Target, shikimate kinase: MKNIVLIGMPSAGKSTVGVIIAKNLGMDFIDTDVLIQTRHGRLLQDILNTQGAGGFLEKEEEAILSLACQNTVIATGGSAVYSEKAMKHLKEDGIVIYLYITMKTVNKRLRNLKTRGVVLSKGQTLEDLYREREPLYEKYADIKLDCSNNSIEDTLEAVHCQLASLS

Starting minibinder: LHISVPRLRRFYDELKQYVEDLRELQDPNNVEIEYGIEELVGEVLFYIQLAKEISPEHEEIERIHREYERLKREFERVRRRRARRRRQ

Structure prediction before any mutation:
Amino acid sequence: MKNIVLIGMPSAGKSTVGVIIAKNLGMDFIDTDVLIQTRHGRLLQDILNTQGAGGFLEKEEEAILSLACQNTVIATGGSAVYSEKAMKHLKEDGIVIYLYITMKTVNKRLRNLKTRGVVLSKGQTLEDLYREREPLYEKYADIKLDCSNNSIEDTLEAVHCQLASLS
Amino acid sequence: LHISVPRLRRFYDELKQYVEDLRELQDPNNVEIEYGIEELVGEVLFYIQLAKEISPEHEEIERIHREYERLKREFERVRRRRARRRRQ
């Protein structure tokens, strides 16, 4: 079976949804952030603090290019889409699923609290990041799934239906 | 790939507000918020390091980084308290 590659913004639930997909479809699971850490024997924060953003992106690309797995759900970090080489490698033996959520849903998930008197109701910086990355997520996605109002069970069913239609 | 210092300050301030809101959240069982904030903690660090590469030794960036490290520790404390409440 081909791999399933999950891309999307922070708070889209890529690792959480990915583990559940893997369990329900009888697949292995890899989180690329974990892979980067295990390959280098260091936490991501240590890599970032010692090698900077550029060094982190190089390590992320290297880790992804090292993958030669099958029947595996691969949850990526939000910055993986910046590497054309990494994304081409993932698409070669995998189906790329963009776990899409609306900015309204992101704000709701991160602020599903009232904050009395003080409102950062505008995720302006997070929204700007979303706008910058969304074209890349759409460029590489084979499937775009709207997860904004879906339970995890609804997302699993949608994944199942989309995979069946490709067979 | 670029970030201005004012934009980095706003990104950090946004993260800070999410952590403060989590601290005041009465329901300890909404773990999705905790995972979302954890991902943003990682994104802010990435942009702090990007800003340092663009403007090395910039005082405001260094200040943001020190504030970020304190905020990250506060976030970890908030998550531990919430985990204890879930067990009760």

Every structure and outcome here is a computed prediction, with nothing measured in a lab.

## Mutant 1

With leucine 45 to alanine, phenylalanine 46 to arginine and glutamine 49 to phenylalanine, how does the binder stack up against the starting design, our baseline?

Prediction: Far behind it. The binder's Phe46 originally sits against a nonpolar target patch of Leu48, Ala53, Phe56 and Leu57, and its Leu45 and Gln49 also touch target Leu48. The mutant cannot be placed reliably, but a charged arginine probably suits this patch badly.

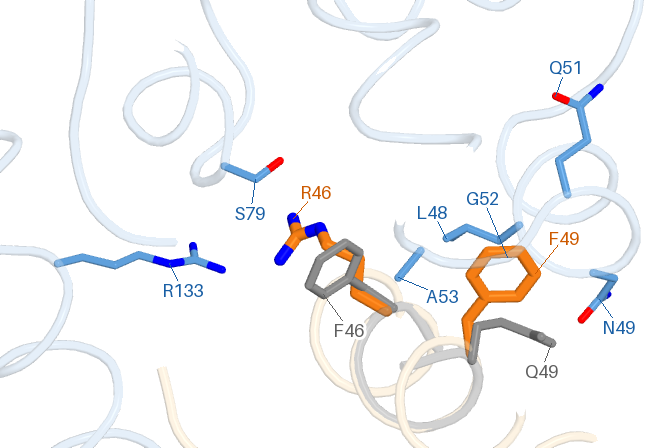
Phenylalanine 46 to arginine and glutamine 49 to phenylalanine, overlaid on the baseline pose near target Leu48 and Ala53, with old side chains gray, new ones orange and target residues blue. Only one of the repeated predictions is pictured each time, with dashes for its possible hydrogen bonds; the discussion ignores those that don't recur across predictions.

## Mutant 2

Are glutamate 14 to arginine, glutamine 17 to leucine and phenylalanine 46 to isoleucine predicted to strengthen or weaken binding?

Prediction: They weaken it greatly, leaving no trustworthy structure. In the baseline, binder Glu14 hydrogen-bonds to the backbone of target Leu126, while binder Gln17 has no steady partner. Reversing the charge at 14 and removing the ring at 46 could both contribute.

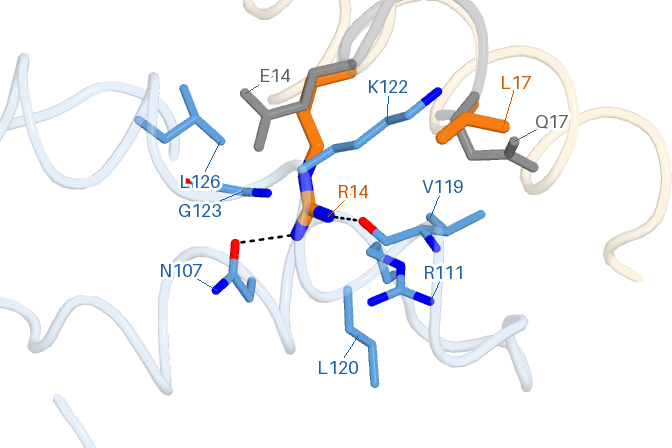
Glutamate 14 to arginine and glutamine 17 to leucine, near target Arg111, Gly123 and Leu126.

## Mutant 3

Might arginine 7 to histidine, glutamate 43 to tyrosine and glutamate 53 to serine make binding poorer?

Prediction: Yes, much poorer binding is expected. The binder's Arg7 and Glu43 originally form salt bridges with target Glu132 and Arg133, and its Glu53 hydrogen-bonds to the target backbone at Ala53 and Gly54. The new arrangement is uncertain, but neutral replacements probably cannot reproduce these pairings.

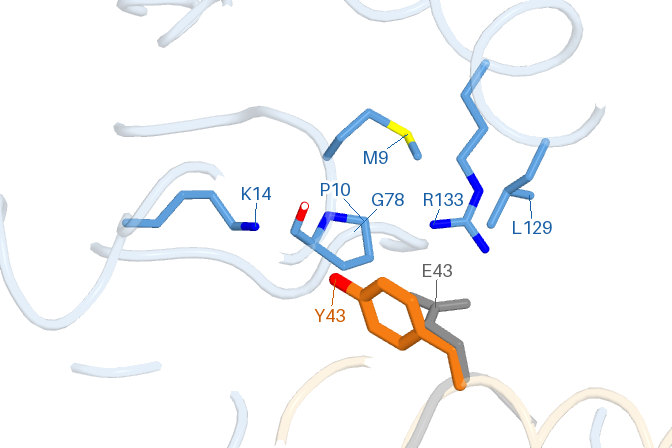
Glutamate 43 to tyrosine, overlaid on the baseline pose near target Pro10 and Arg133.

## Mutant 4

Do glycine 42 to leucine and glutamine 49 to arginine tighten or loosen the modelled complex?

Prediction: Neither; it scarcely changes. The new leucine reaches target Leu44, Gln45 and Leu48, while the arginine keeps glutamine's hydrogen bond to target Asn49. The extra contact brings no evident gain, and the baseline stays.

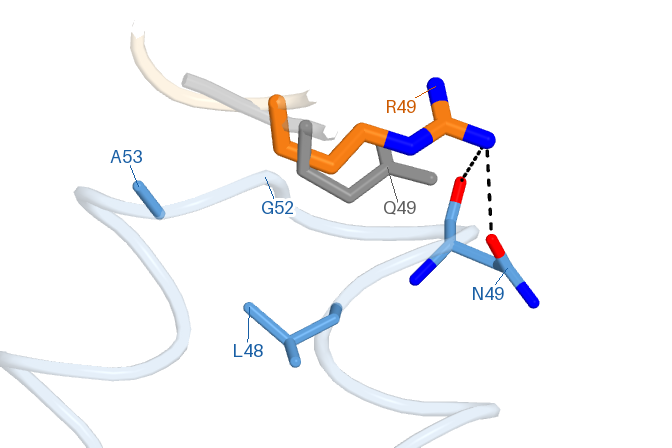
Glutamine 49 to arginine, beside target Leu48, Asn49 and Gly52.

## Mutant 5

How does a mutant with arginine 7 to glycine and leucine 25 to histidine compare on predicted binding?

Prediction: Roughly level, so neither mutation is kept. Binder position 7 trades its salt bridge with target Glu132 for a backbone hydrogen bond to target Thr125, suggesting the bridge is dispensable. Loop position 25 only grazes the target either way.

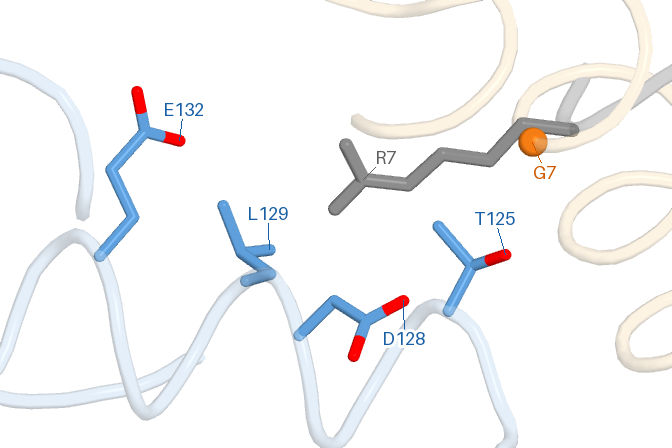
Arginine 7 to glycine, near target Thr125 and Glu132.

## Mutant 6

Should leucine 1 to glutamine, leucine 45 to aspartate and lysine 72 to arginine strengthen or weaken binding?

Prediction: Computed binding weakens sharply, with no dependable placement. Originally, binder Leu1 touches target Tyr82, binder Leu45 lies against target Gln45 and Leu48, and binder Lys72 hydrogen-bonds to that glutamine. An aspartate beside the target's nonpolar Leu48 is one plausible cost.

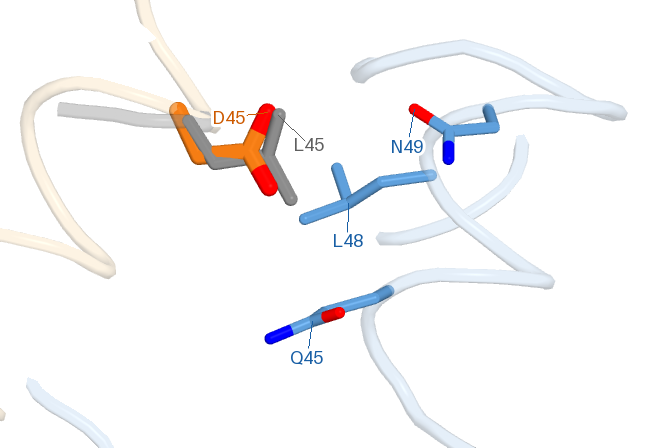
Leucine 45 to aspartate, beside target Gln45, Leu48 and Asn49.

## Mutant 7

Would we expect poorer binding from tyrosine 35 to phenylalanine, tyrosine 47 to tryptophan and glutamate 53 to asparagine?

Prediction: Yes, it is poorer. Binder position 35 still only brushes target Thr16. The tryptophan keeps contact with target Leu129 but loses the hydrogen bond to target Arg133. The shorter, neutral asparagine lets go of the target backbone at Ala53 and Gly54, which may be the greater loss.

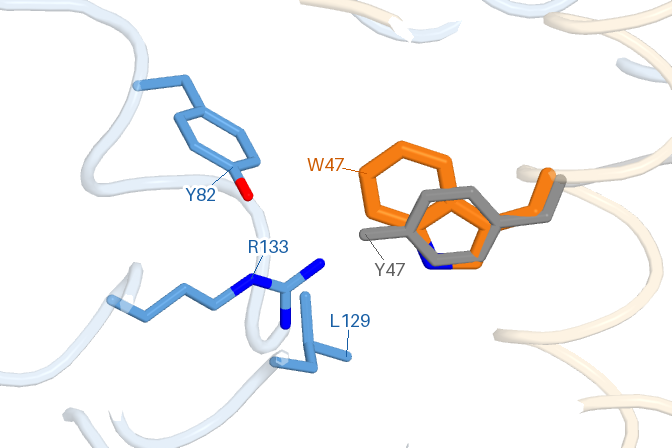
Tyrosine 47 to tryptophan, near target Tyr82, Leu129 and Arg133.

## Mutant 8

Do tyrosine 47 to histidine and lysine 72 to tyrosine tighten or loosen the computed complex?

Prediction: They tighten it, and both enter the baseline. The histidine stays against target Leu129 without bonding to target Arg133, so that bond appears optional. On helix 3, binder Tyr72 rests against target Gln45, replacing lysine's hydrogen bond, and binder Arg7 gains a salt bridge with target Asp128. Either mutation could be responsible.

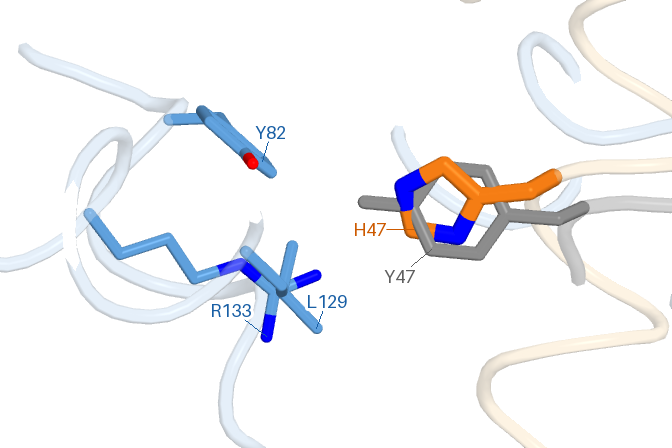
Tyrosine 47 to histidine, near target Tyr82, Leu129 and Arg133.

## Mutant 9

Where do arginine 10 to threonine and phenylalanine 46 to isoleucine leave predicted binding, relative to the new baseline?

Prediction: Behind it. Binder position 10 remains marginal. The isoleucine holds target Leu48 and Phe56 but no longer reaches Ala53 or Leu57, suggesting that a broad ring covers this patch better.

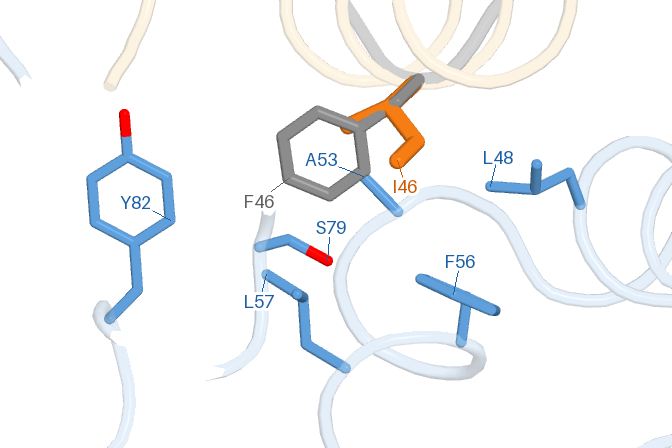
Phenylalanine 46 to isoleucine, with target Leu48, Ala53, Phe56 and Leu57.

## Mutant 10

Is binding predicted to strengthen or weaken with tyrosine 18 to alanine and isoleucine 37 to leucine?

Prediction: It weakens greatly. Alanine gives up the ring's contact with target Leu110 and Arg111, and binder Glu14 loses its bond to the target's Leu126 backbone. Binder Ile37 has little contact to lose, making the missing ring the likelier cause.

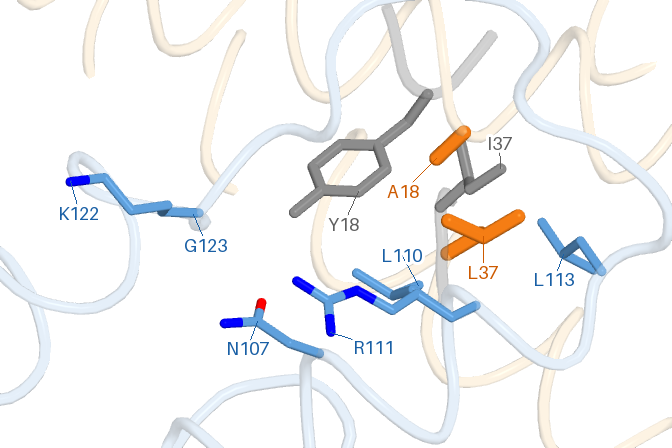
Tyrosine 18 to alanine and isoleucine 37 to leucine, near target Leu110 and Arg111.

## Mutant 11

Might a mutant with phenylalanine 11 to histidine and histidine 47 to leucine bind more poorly?

Prediction: Yes, far poorer binding is expected. In the baseline, binder Phe11 leans on target Thr125 and binder His47 on target Leu129. Without a reliable mutant structure, the contacts cannot tell us which change matters.

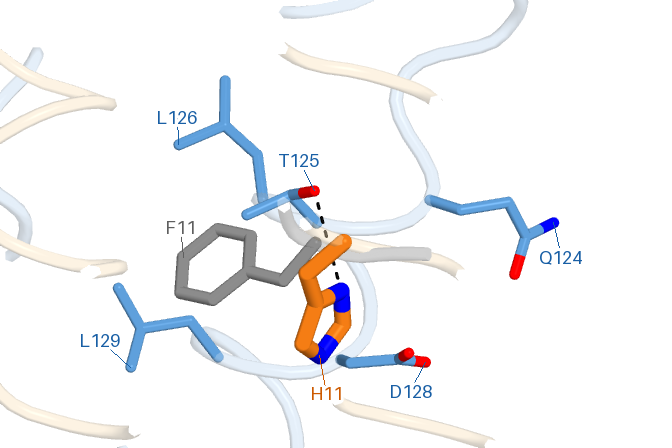
Phenylalanine 11 to histidine, near target Thr125, Leu126 and Leu129.

## Mutant 12

Does the modelled complex tighten or loosen with glutamate 39 to proline, valine 41 to serine and glutamate 53 to tyrosine?

Prediction: It loosens drastically, and the binder's position becomes uncertain. Binder Glu39 normally touches target Pro10 and bonds to the target's Ser11 backbone, while binder Val41 is peripheral. Proline may distort helix 2, and tyrosine probably cannot copy the hydrogen bonds of binder Glu53.

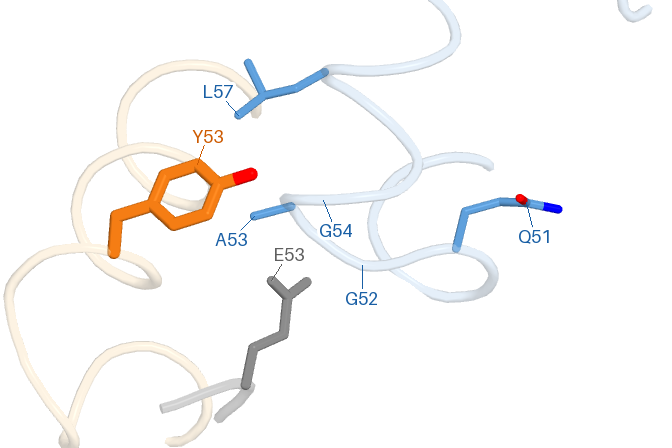
Glutamate 53 to tyrosine, overlaid on the baseline pose near target Ala53 and Gly54.

## Mutant 13

How does predicted binding with isoleucine 33 to methionine and isoleucine 61 to valine stack up against the baseline?

Prediction: Ahead of it, and both mutations carry forward. Binder Ile33 touches target Asn112, whereas the longer, flexible methionine also reaches target Leu110 and Arg111. Position 61 has no lasting target contact, although it could act through the binder's own packing.

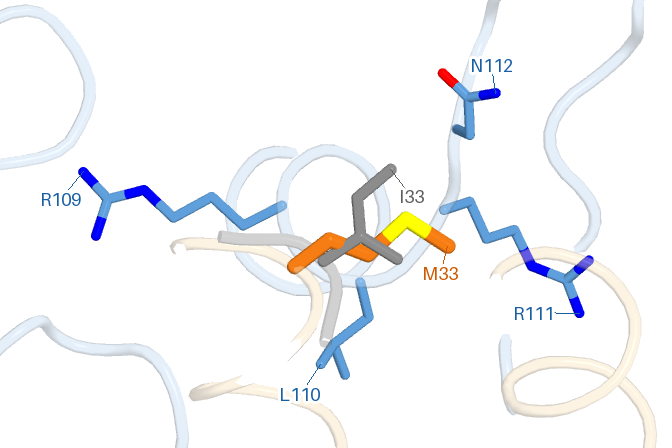
Isoleucine 33 to methionine, beside target Leu110, Arg111 and Asn112.

## Mutant 14

Are glutamate 43 to leucine and glutamate 53 to glutamine expected to strengthen or weaken binding?

Prediction: They weaken it severely. Leucine forfeits the salt bridge with target Arg133. Glutamine, despite its similar size, loses the bonds to the target backbone at Ala53 and Gly54. A carboxylate is a stronger hydrogen-bond acceptor than an amide, so charge may matter at both sites.

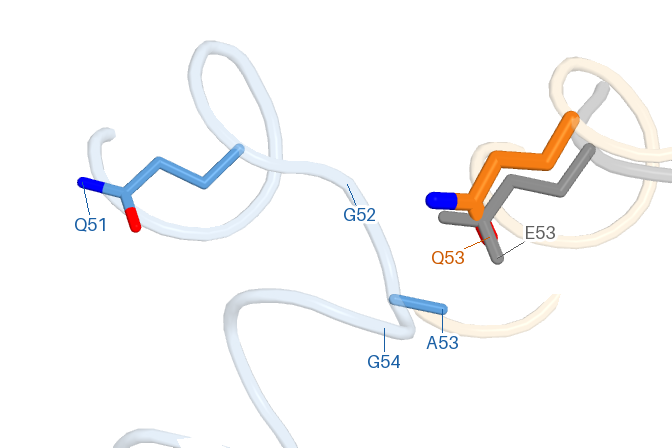
Glutamate 53 to glutamine, near target Ala53 and Gly54.

## Mutant 15

Could methionine 33 to alanine and glutamine 49 to methionine make binding poorer?

Prediction: No; similar binding is expected, and the baseline stands. Alanine sheds most contact at 33. The new methionine lies along target Leu48, Asn49, Gly52 and Ala53 without glutamine's hydrogen bond, while binder Tyr18 gains a bond to target Asn107. Both positions seem tolerant, unless opposing effects cancel.

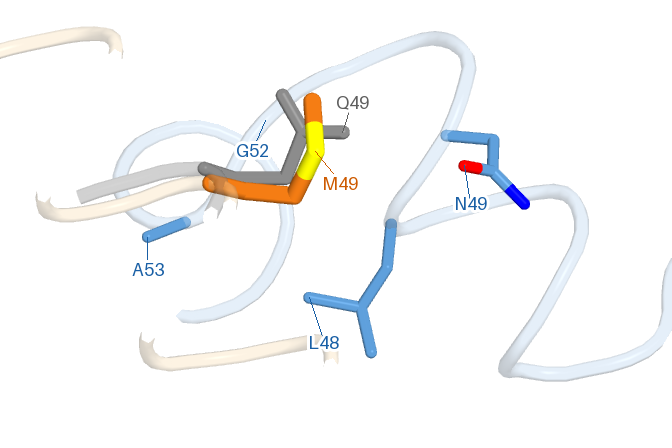
Glutamine 49 to methionine, beside target Leu48, Asn49, Gly52 and Ala53.

## Mutant 16

In the model, do phenylalanine 46 to serine and leucine 50 to arginine tighten or loosen the complex?

Prediction: They loosen it greatly. Serine only skims target Leu48 and Ala53, and arginine gives up leucine's close fit against that alanine. Polar replacements probably leave the nonpolar patch poorly covered.

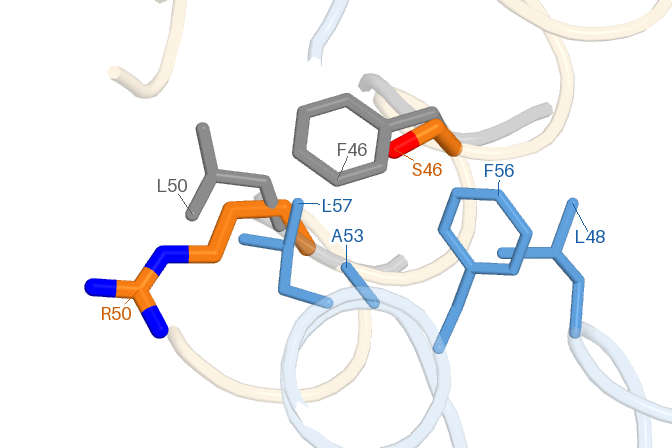
Phenylalanine 46 to serine and leucine 50 to arginine, near target Leu48, Ala53, Phe56 and Leu57.

## Mutant 17

With glutamine 17 to glutamate, leucine 25 to aspartate and isoleucine 54 to glutamine, how does predicted binding compare with the baseline?

Prediction: It comes out ahead, and all three are kept. Binder Gln17 hardly reaches target Arg111, but glutamate forms salt bridges with target Arg111 and Arg116. The aspartate has less contact with target Asn112 than leucine, and binder position 54 still lacks a steady partner. Charge pairing is the likeliest explanation, though no mutant isolates it.

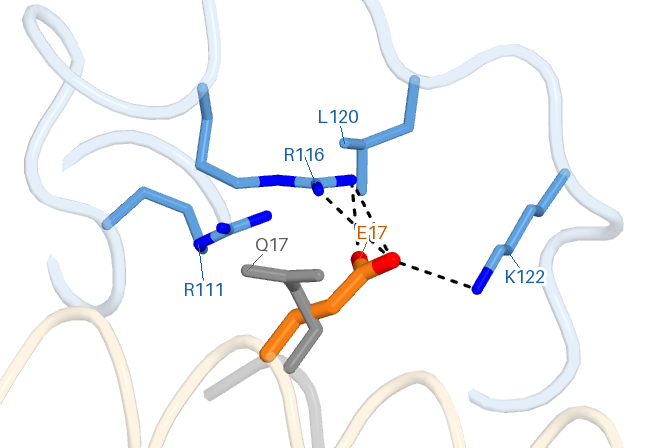
Glutamine 17 to glutamate, near target Arg111 and Arg116.

## What the predictions favor

Mutant 17, which inherits the mutations of mutants 8 and 13, is the best design, with predicted binding far better than the start.

Final sequence: LHISVPRLRRFYDELKEYVEDLREDQDPNNVEMEYGIEELVGEVLFHIQLAKEQSPEHEEVERIHREYERLYREFERVRRRRARRRRQ

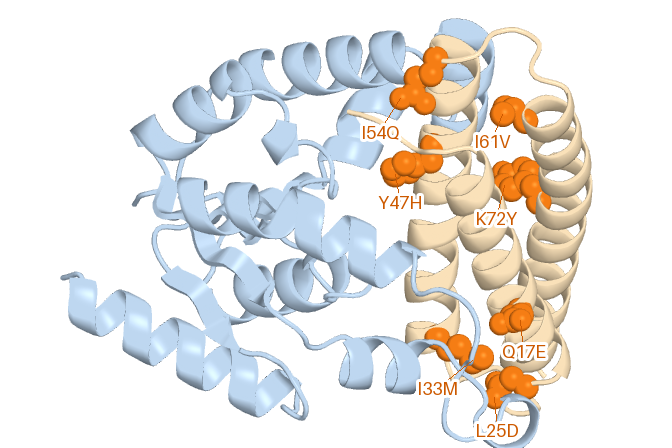
The final complex, with the target pale blue, the binder pale orange and side chains that differ from the start as orange spheres.

On binder helix 2, the predictions favor aromatic Phe46, flanked by nonpolar Leu45 and Leu50, over the target patch around Leu48 and Ala53. They also favor glutamates at 39, 43 and 53, facing the target's Ser11 and Lys14, its Arg133, and its Ala53 and Gly54 backbone, respectively.

On helix 1, they favor rings at 11 and 18 against target Thr125 and Leu110, glutamate at 14 for the target's Leu126 backbone, and glutamate at 17 for target Arg111 and Arg116. Binder His47 and Tyr72 are favored as a pair, while positions 7, 25, 33 and 42 appear more forgiving, as does 49 with a long, flexible side chain.

Because the mutations come in groups, each preference is an inference. Together, the predictions argue against shrinking the rings at 18 and 46, putting charge on the nonpolar patch, neutralizing the interface glutamates, or placing proline within helix 2.